Minibinder edits against a gammaproteobacterial TIR domain

The starting design is a 94-residue minibinder that lays two helices and a trailing loop across a TIR domain-containing protein from Gammaproteobacteria. Structures and effects on binding here are a prediction model's plausible guesses, and none has been measured.

Target sequence: MVQFTTFDDLRRFNTNLRSNSQAILKASRTKSNKDTFLSHSSKDAEYLPGVIELLENHGASVYCDLGDDRMPETPNPETALIIKNQIKESRKLVVFVTTNSKDSKWVPWELGIGDASLSMSNVALLPAATTSYEQTWAKQEYLGIYRHIVWGQMQGDAKFSWLVYNYHDNTATRLRDWLR

Starting design: MKKFTKEEIEKLEKEDKEFLKKFKKRIKEYQEIAKKILDYFENPGKYTEEEVKELKKDYENVKKGLREDAKEIERRQEEAFERNGGFLPIKEED

Backbone model:
Amino acid sequence: MVQFTTFDDLRRFNTNLRSNSQAILKASRTKSNKDTFLSHSSKDAEYLPGVIELLENHGASVYCDLGDDRMPETPNPETALIIKNQIKESRKLVVFVTTNSKDSKWVPWELGIGDASLSMSNVALLPAATTSYEQTWAKQEYLGIYRHIVWGQMQGDAKFSWLVYNYHDNTATRLRDWLR
Amino acid sequence: MKKFTKEEIEKLEKEDKEFLKKFKKRIKEYQEIAKKILDYFENPGKYTEEEVKELKKDYENVKKGLREDAKEIERRQEEAFERNGGFLPIKEED
């Protein structure tokens, strides 16, 4: 079975792999030479250094623009085109999702933009889920459409690793290979 | 845990594959609707208000169907996990 990352895992990643959290966030705001766009809720900002460290330790160079809570409740053409252009200039889209993202109207639009702009194979969700409720929610939302970044063991591997996982057919690609 | 005959396992695996084909067809429907929505964002004057309203309705309907499909996939995978003695190996994607 695959395991979602937990909020405690993300704090430990930042501590254990430690660069300065502020330096990580500052570097991620520079668009130049970045191949991976990281989307997130502004409410999840404290976990972003851990998420960025996870992805960059597997070969990504992450661009992350901190969310703006003043965005319209629903997408409009002008805002959606700005997001499309940011995603289009990337090779991969990762959407960090938590129960703070649960009712977001923007997550479905970003996933659709990523699919249309980059193809479905270059889009992944990264769910963080600690409680039984959060894990159930993450399994049921967007589960079969988009790949999930999860902790698991491929058939034939001796160890667990980070995987980009297709839940609908129980297949995966290793995160390092997916980001290559 | 119920023991399954070879014939029962083969039937259940066939049914799971058939459900997966249905799910992949709905994913294609979702992708086509999403492409039209992005085309609307890029070319707003190309679409009437009624066309946009219908497109948004179709988008919500297909997402609802995919959510129901995802729940069914979870149930089928839990059953496959149990059939395999609490183990379901993760295969490399093609």
């Amino acid at each position: 079975m695959v395991q979602f990352t937990t909020f405690d895992d993300l704090r430990r990643f930042n501590t254990n792999l430690r660069s300065n959290s502020q330096a990580i966030l500052k570097a991620s705001r520079t668009k130049s030479n970045k191949d991976t766009f990281l989307s997130h809720s502004s409410k999840d900002a404290e976990y972003l250094p851990g998420v960025i460290e996870l992805l960059e330790n597997h070969g990504a160079s992450v661009y992350c623009d901190l969310g703006d809570d003043r965005m319209p409740e629903t997408p409009n053409p002008e805002t959606a085109l700005i997001i499309k252009n940011q995603i289009k200039e990337s090779r991969k889209l990762v959407v960090f999702v938590t129960t703070n993202s649960k009712d977001s109207k923007w997550v479905p639009w970003e996933l659709g933009i990523g699919d249309a702009s980059l193809s479905m194979s270059n889009v992944a969700l990264l769910p963080a889920a600690t409680t039984s409720y959060e894990q159930t929610w993450a399994k049921q939302e967007y589960l079969g459409i988009y790949r999930h970044i999860v902790w698991g063991q491929m058939q034939g591997d001796a160890k667990f690793s980070w995987l980009v996982y297709n839940y609908h057919d129980n297949t995966a690609t290793r995160l390092r290979d997916w980001l290559r | 845990m119920k023991k399954f005959t070879k014939e029962e396992i083969e039937k259940l695996e066939k049914e799971d594959k058939e459900f997966l084909k249905k799910f992949k067809k709905r994913i294609k429907e979702y992708q086509e609707i999403a492409k039209k929505i992005l085309d609307y964002f890029e070319n707003p004057g190309k679409y009437t208000e009624e066309e946009v309203k219908e497109l948004k309705k179709d988008y919500e309907n297909v997402k609802k169907g995919l959510r129901e499909d995802a729940k069914e996939i979870e149930r089928r995978q839990e059953e496959a996990f149990e059939r395999n003695g609490g183990f379901l190996p993760i295969k490399e994607e093609d």

The binder's first helix runs past the target's His168, Ile145, Asp115 and Trp109. Its second helix reaches the target's Trp109, Glu141 and Tyr167, and its tail forms backbone hydrogen bonds with the target's Gln155, Asn170 and Ala172. Each mutant is made from the template, the best design so far, and compared with it. All edits are to the binder.

Arginine 67 to lysine with isoleucine 90 to glutamate makes the mutant far less likely to bind, by the model, and leaves no reliable pose. In the template, Arg67 forms a salt bridge with the target's Glu141, and Ile90 nestles among the target's Met154, Leu163 and Tyr165. A charge in that hydrophobic site is plausibly costly, though the edits are not separated.

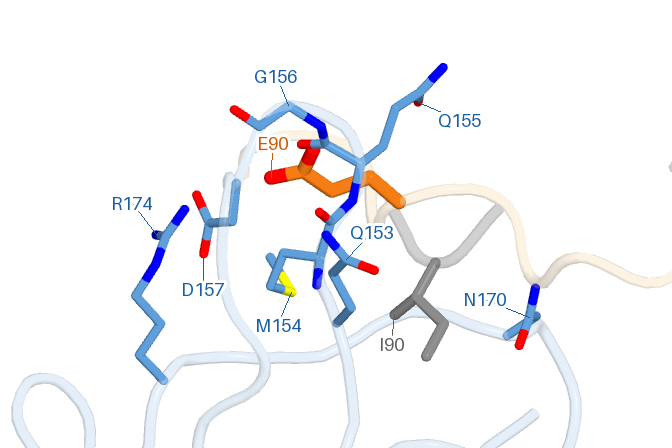
Isoleucine 90 to glutamate, laid onto the template's pose near the target's Met154, Gln155 and Asn170, with the old side chain gray, the new one orange and target residues blue. These views use one predicted model apiece and draw its polar contacts as dashes; only those that persist from model to model count as bonds in the text.

For tyrosine 30 to isoleucine with glutamate 93 to tyrosine, the predicted effect is negative. Position 30 gives up its contact with the target's Ile145 and its hydrogen bond to Tyr146. The new Tyr93 keeps a backbone bond to the target's Ala172, but trades the salt bridge with Arg147 for a hydrogen bond and packing. Either loss could be responsible.

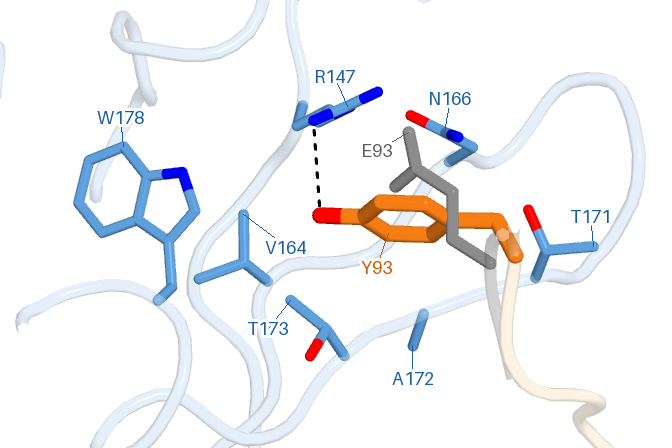
Glutamate 93 to tyrosine beside the target's Arg147, Asn166 and Ala172.

Phenylalanine 23 to methionine leaves computed binding about level. The ring lies against the target's Gly144 and His168, and methionine against Ile145 and His168, so a flexible hydrophobic chain seems an adequate substitute. The template is unchanged.

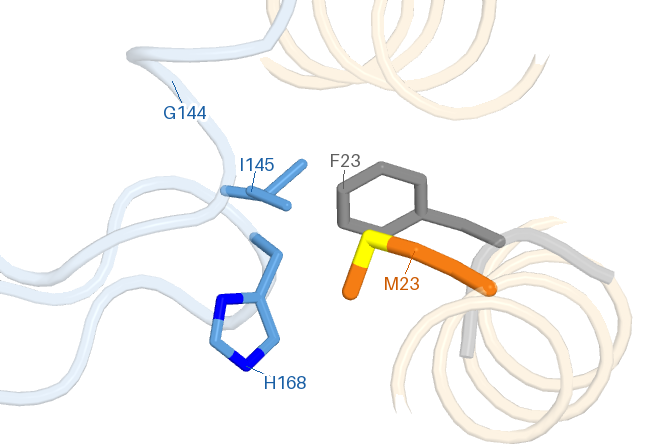
Phenylalanine 23 to methionine with the target's Gly144, Ile145 and His168.

With leucine 38 to glycine and isoleucine 90 to phenylalanine, computed binding goes down sharply, and the model cannot place the binder with confidence. Glycine removes the side chain covering the target's Ile113 and tends to weaken helices. Phenylalanine is hydrophobic but may be the wrong shape for the site that Ile90 fills.

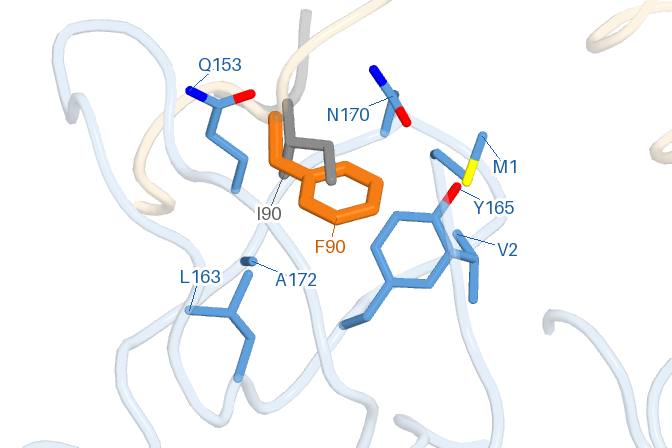
Isoleucine 90 to phenylalanine near the target's Leu163, Tyr165 and Asn170.

Arginine 67 to isoleucine plus lysine 91 to aspartate underperforms badly in silico. No dependable pose emerges. Isoleucine cannot form the salt bridge with the target's Glu141, while aspartate reverses the charge at a residue whose backbone bonds to the target's Asn170 and Ala172. Which matters more is unresolved.

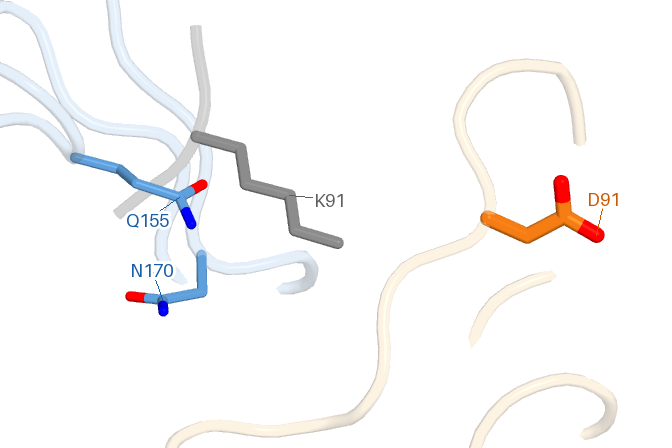
Lysine 91 to aspartate, laid onto the template's pose by the target's Gln155 and Asn170.

A mutant combining arginine 67 to lysine and glutamine 77 to arginine is predicted to bind about as well as the template, which stays. Lys67 preserves the salt bridge with the target's Glu141, which points toward Glu90 as the trouble in the earlier lysine mutant. Arg77 retains glutamine's hydrogen bond to the target's Tyr167 backbone and adds bonds to Tyr165 and Asn170, while the binder's Phe81 loses the target's Met1.

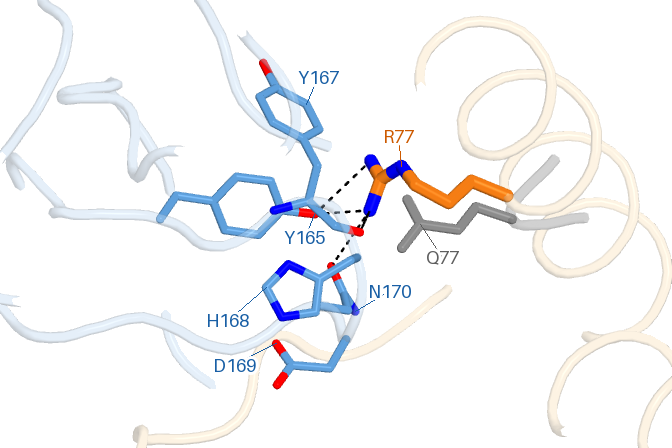
Glutamine 77 to arginine among the target's Tyr165, Tyr167 and Asn170.

Glutamine 77 to valine is predicted to bind worse. The hydrogen bond to the target's Tyr167 backbone disappears, and the short, branched side chain only grazes that residue.

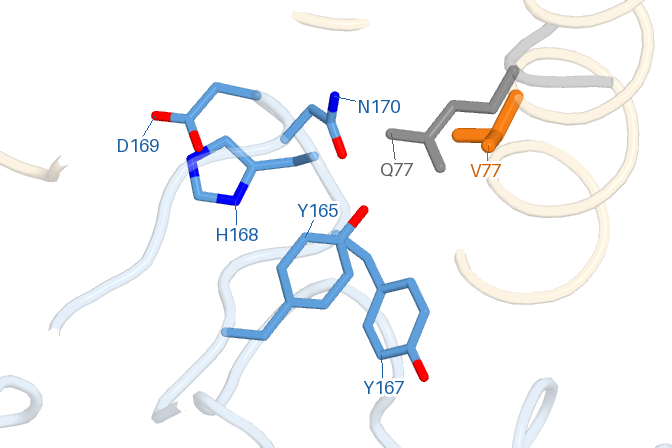
Glutamine 77 to valine facing the target's Tyr167 and Asn170.

Changing glutamine 31 to asparagine sends computed binding down. The shorter amide still hydrogen bonds to the target's Asp115 but no longer reaches Met120. Other contacts shift too, with the binder's Tyr30 leaving the target's Ile145 and Tyr146, so length here may help seat the helix.

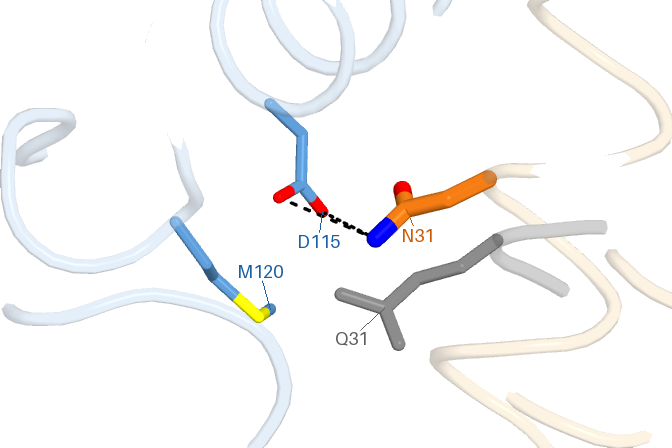
Glutamine 31 to asparagine with the target's Asp115 and Met120.

Lysine 71 to tyrosine together with proline 89 to leucine underperforms in silico. Tyr71 only brushes the target's Gln140, where lysine rests against it. Leu89 keeps proline's contacts with the target's Gln155 and Asn170, but the binder's neighboring Leu88 loses its backbone bond to Asn170. Proline's rigidity may help shape the tail, although neither edit is tested alone.

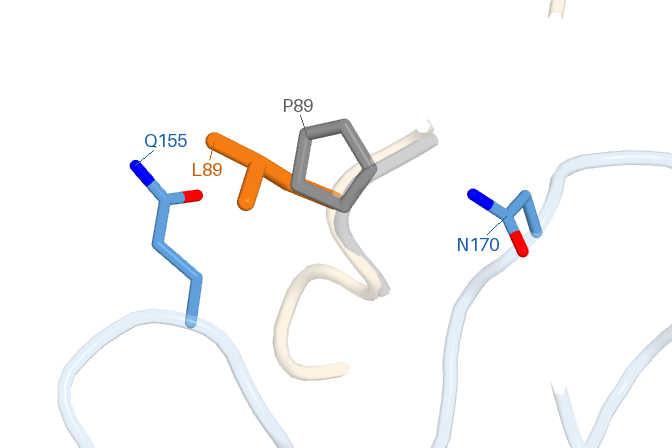
Proline 89 to leucine next to the target's Gln155 and Asn170.

The predicted effect of glutamine 77 to methionine is roughly neutral, and the edit is not kept. Methionine lacks the hydrogen bond but lies along the target's Tyr167 and Asn170. Since glutamine, arginine and methionine all serve and valine falls short, reach appears to count for more than polarity.

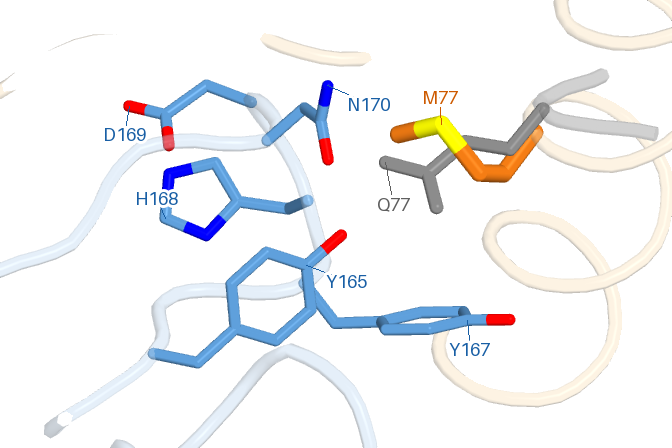
Glutamine 77 to methionine alongside the target's Tyr167 and Asn170.

Isoleucine 90 to histidine is predicted to bind far worse, with no trustworthy pose. This time position 90 alone is responsible. Taken with the glutamate and phenylalanine mutants, it suggests that the site lined by the target's Met154, Leu163 and Tyr165 suits a compact aliphatic side chain better than a ring or a charge.

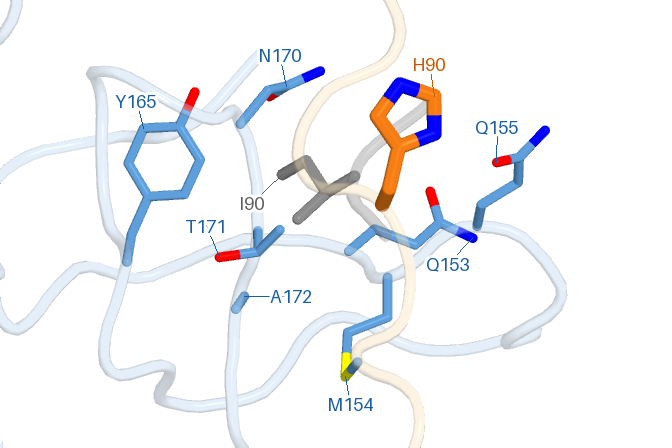
Isoleucine 90 to histidine near the target's Met154, Tyr165 and Thr171.

Leucine 20 to methionine with glutamate 74 to histidine performs on a par with the template in silico. Met20 meets the target's His168 as leucine does, and His74 settles against the target's Lys139, which glutamate hardly reaches. The binder's Tyr30 slips off the target's Ile145. Neither edit is carried forward.

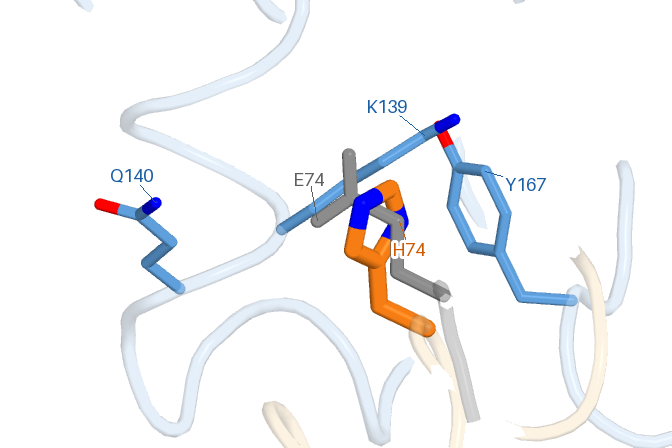
Glutamate 74 to histidine by the target's Lys139 and Gln140.

Alanine 34 to isoleucine is more likely to bind, by the model, and becomes the template. Alanine has no consistent partner, whereas isoleucine reaches the target's Gly112. Glycine leaves room on a helix surface, and the larger hydrophobic side chain probably fills it. The gain comes even though the binder's Tyr30 loses its hydrogen bond to the target's Tyr146.

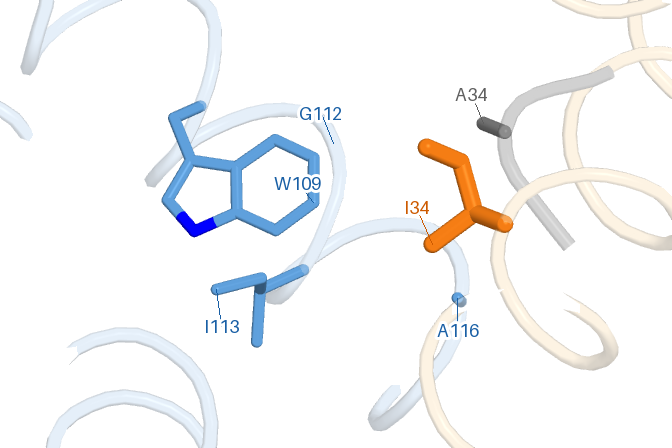
Alanine 34 to isoleucine with the target's Trp109, Gly112 and Ile113.

Computed binding goes up with glutamine 31 to arginine and lysine 35 to arginine, and both edits join the template. Arg31 turns a hydrogen bond with the target's Asp115 into a salt bridge and lies against Met120. Arg35 also pairs with Asp115, where lysine only skims the target's Ala116. Long cationic side chains seem to suit this acidic spot, though the credit cannot be divided.

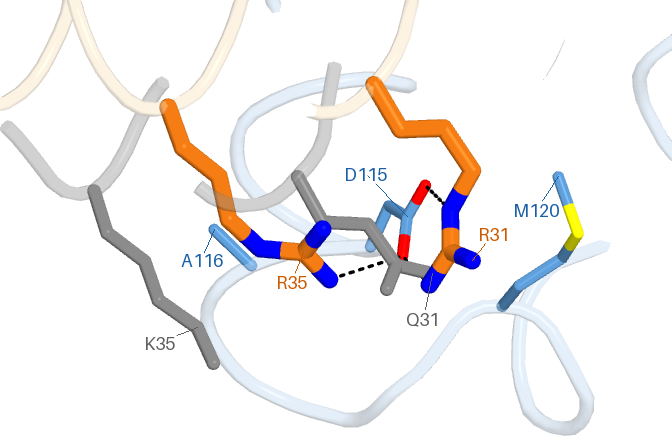
Glutamine 31 to arginine and lysine 35 to arginine around the target's Asp115, Ala116 and Met120.

Leucine 38 to valine with glutamate 93 to methionine has a negative predicted effect. Val38 leaves the target's Trp109 and Ile113 and touches Lys84 instead. Met93 holds the backbone bond to the target's Ala172 but cannot pair with Arg147. Salt bridges from the binder's Arg35 and Glu92 vanish as well, so lost packing and lost charge pairing may both contribute.

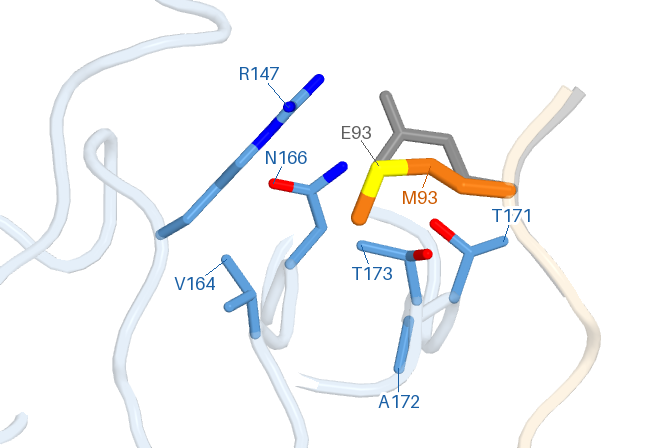
Glutamate 93 to methionine beside the target's Arg147, Asn166 and Ala172.

Isoleucine 34 to valine paired with alanine 80 to methionine outperforms the template in silico, and both edits are kept. Val34 retains isoleucine's contact with the target's Trp109 but drops Gly112. Met80 makes only glancing contact with the target's Asn170, where alanine has no lasting partner. The binder's Leu66 and Arg67 gain packing with the target's Glu141, and Gln77 bonds to the target's Tyr165. The edited residues' own contacts do not explain the gain.

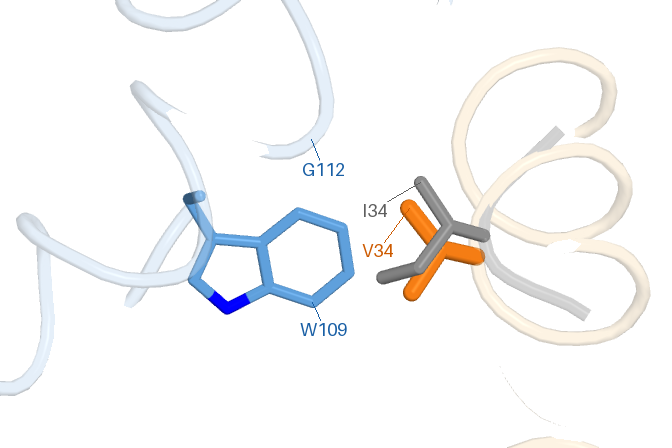
Isoleucine 34 to valine with the target's Trp109 and Gly112.

That mutant is the best overall and is predicted to bind far better than the starting design, with a confidently modelled interface. It differs from the start by Arg31, Val34, Arg35 and Met80.

Final design: MKKFTKEEIEKLEKEDKEFLKKFKKRIKEYREIVRKILDYFENPGKYTEEEVKELKKDYENVKKGLREDAKEIERRQEEMFERNGGFLPIKEED

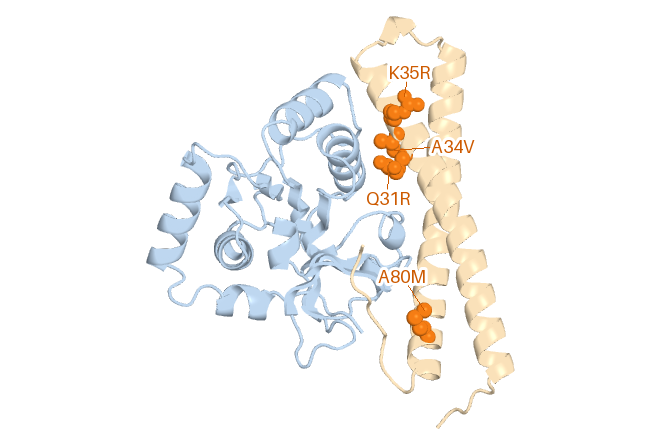
The whole final complex, with the target pale blue, the binder pale orange and side chains that differ from the start as orange spheres.

For this target, the predictions favor a tail with isoleucine at binder position 90, set against the target's Met154, Leu163 and Tyr165 and flanked by backbone hydrogen bonds. On the binder's first helix they favor arginine at 31 facing the target's Asp115, and a branched hydrophobic residue at 34 near Trp109. Arg35 arrives with Arg31, but its salt bridge does not persist in the final model. On the second helix, position 77 needs enough length to reach the target's Tyr167.

Evidence from paired edits also supports keeping the binder's Tyr30 and Leu38 for packing, Pro89 and Lys91 in the tail, a positive charge at 67 for the target's Glu141, and Glu93 for the target's Arg147. Methionine seems tolerated at binder positions 20 and 23. The predictions argue against shortening positions 31, 38 or 77, and most strongly against histidine at 90, with glutamate and phenylalanine there also suspect.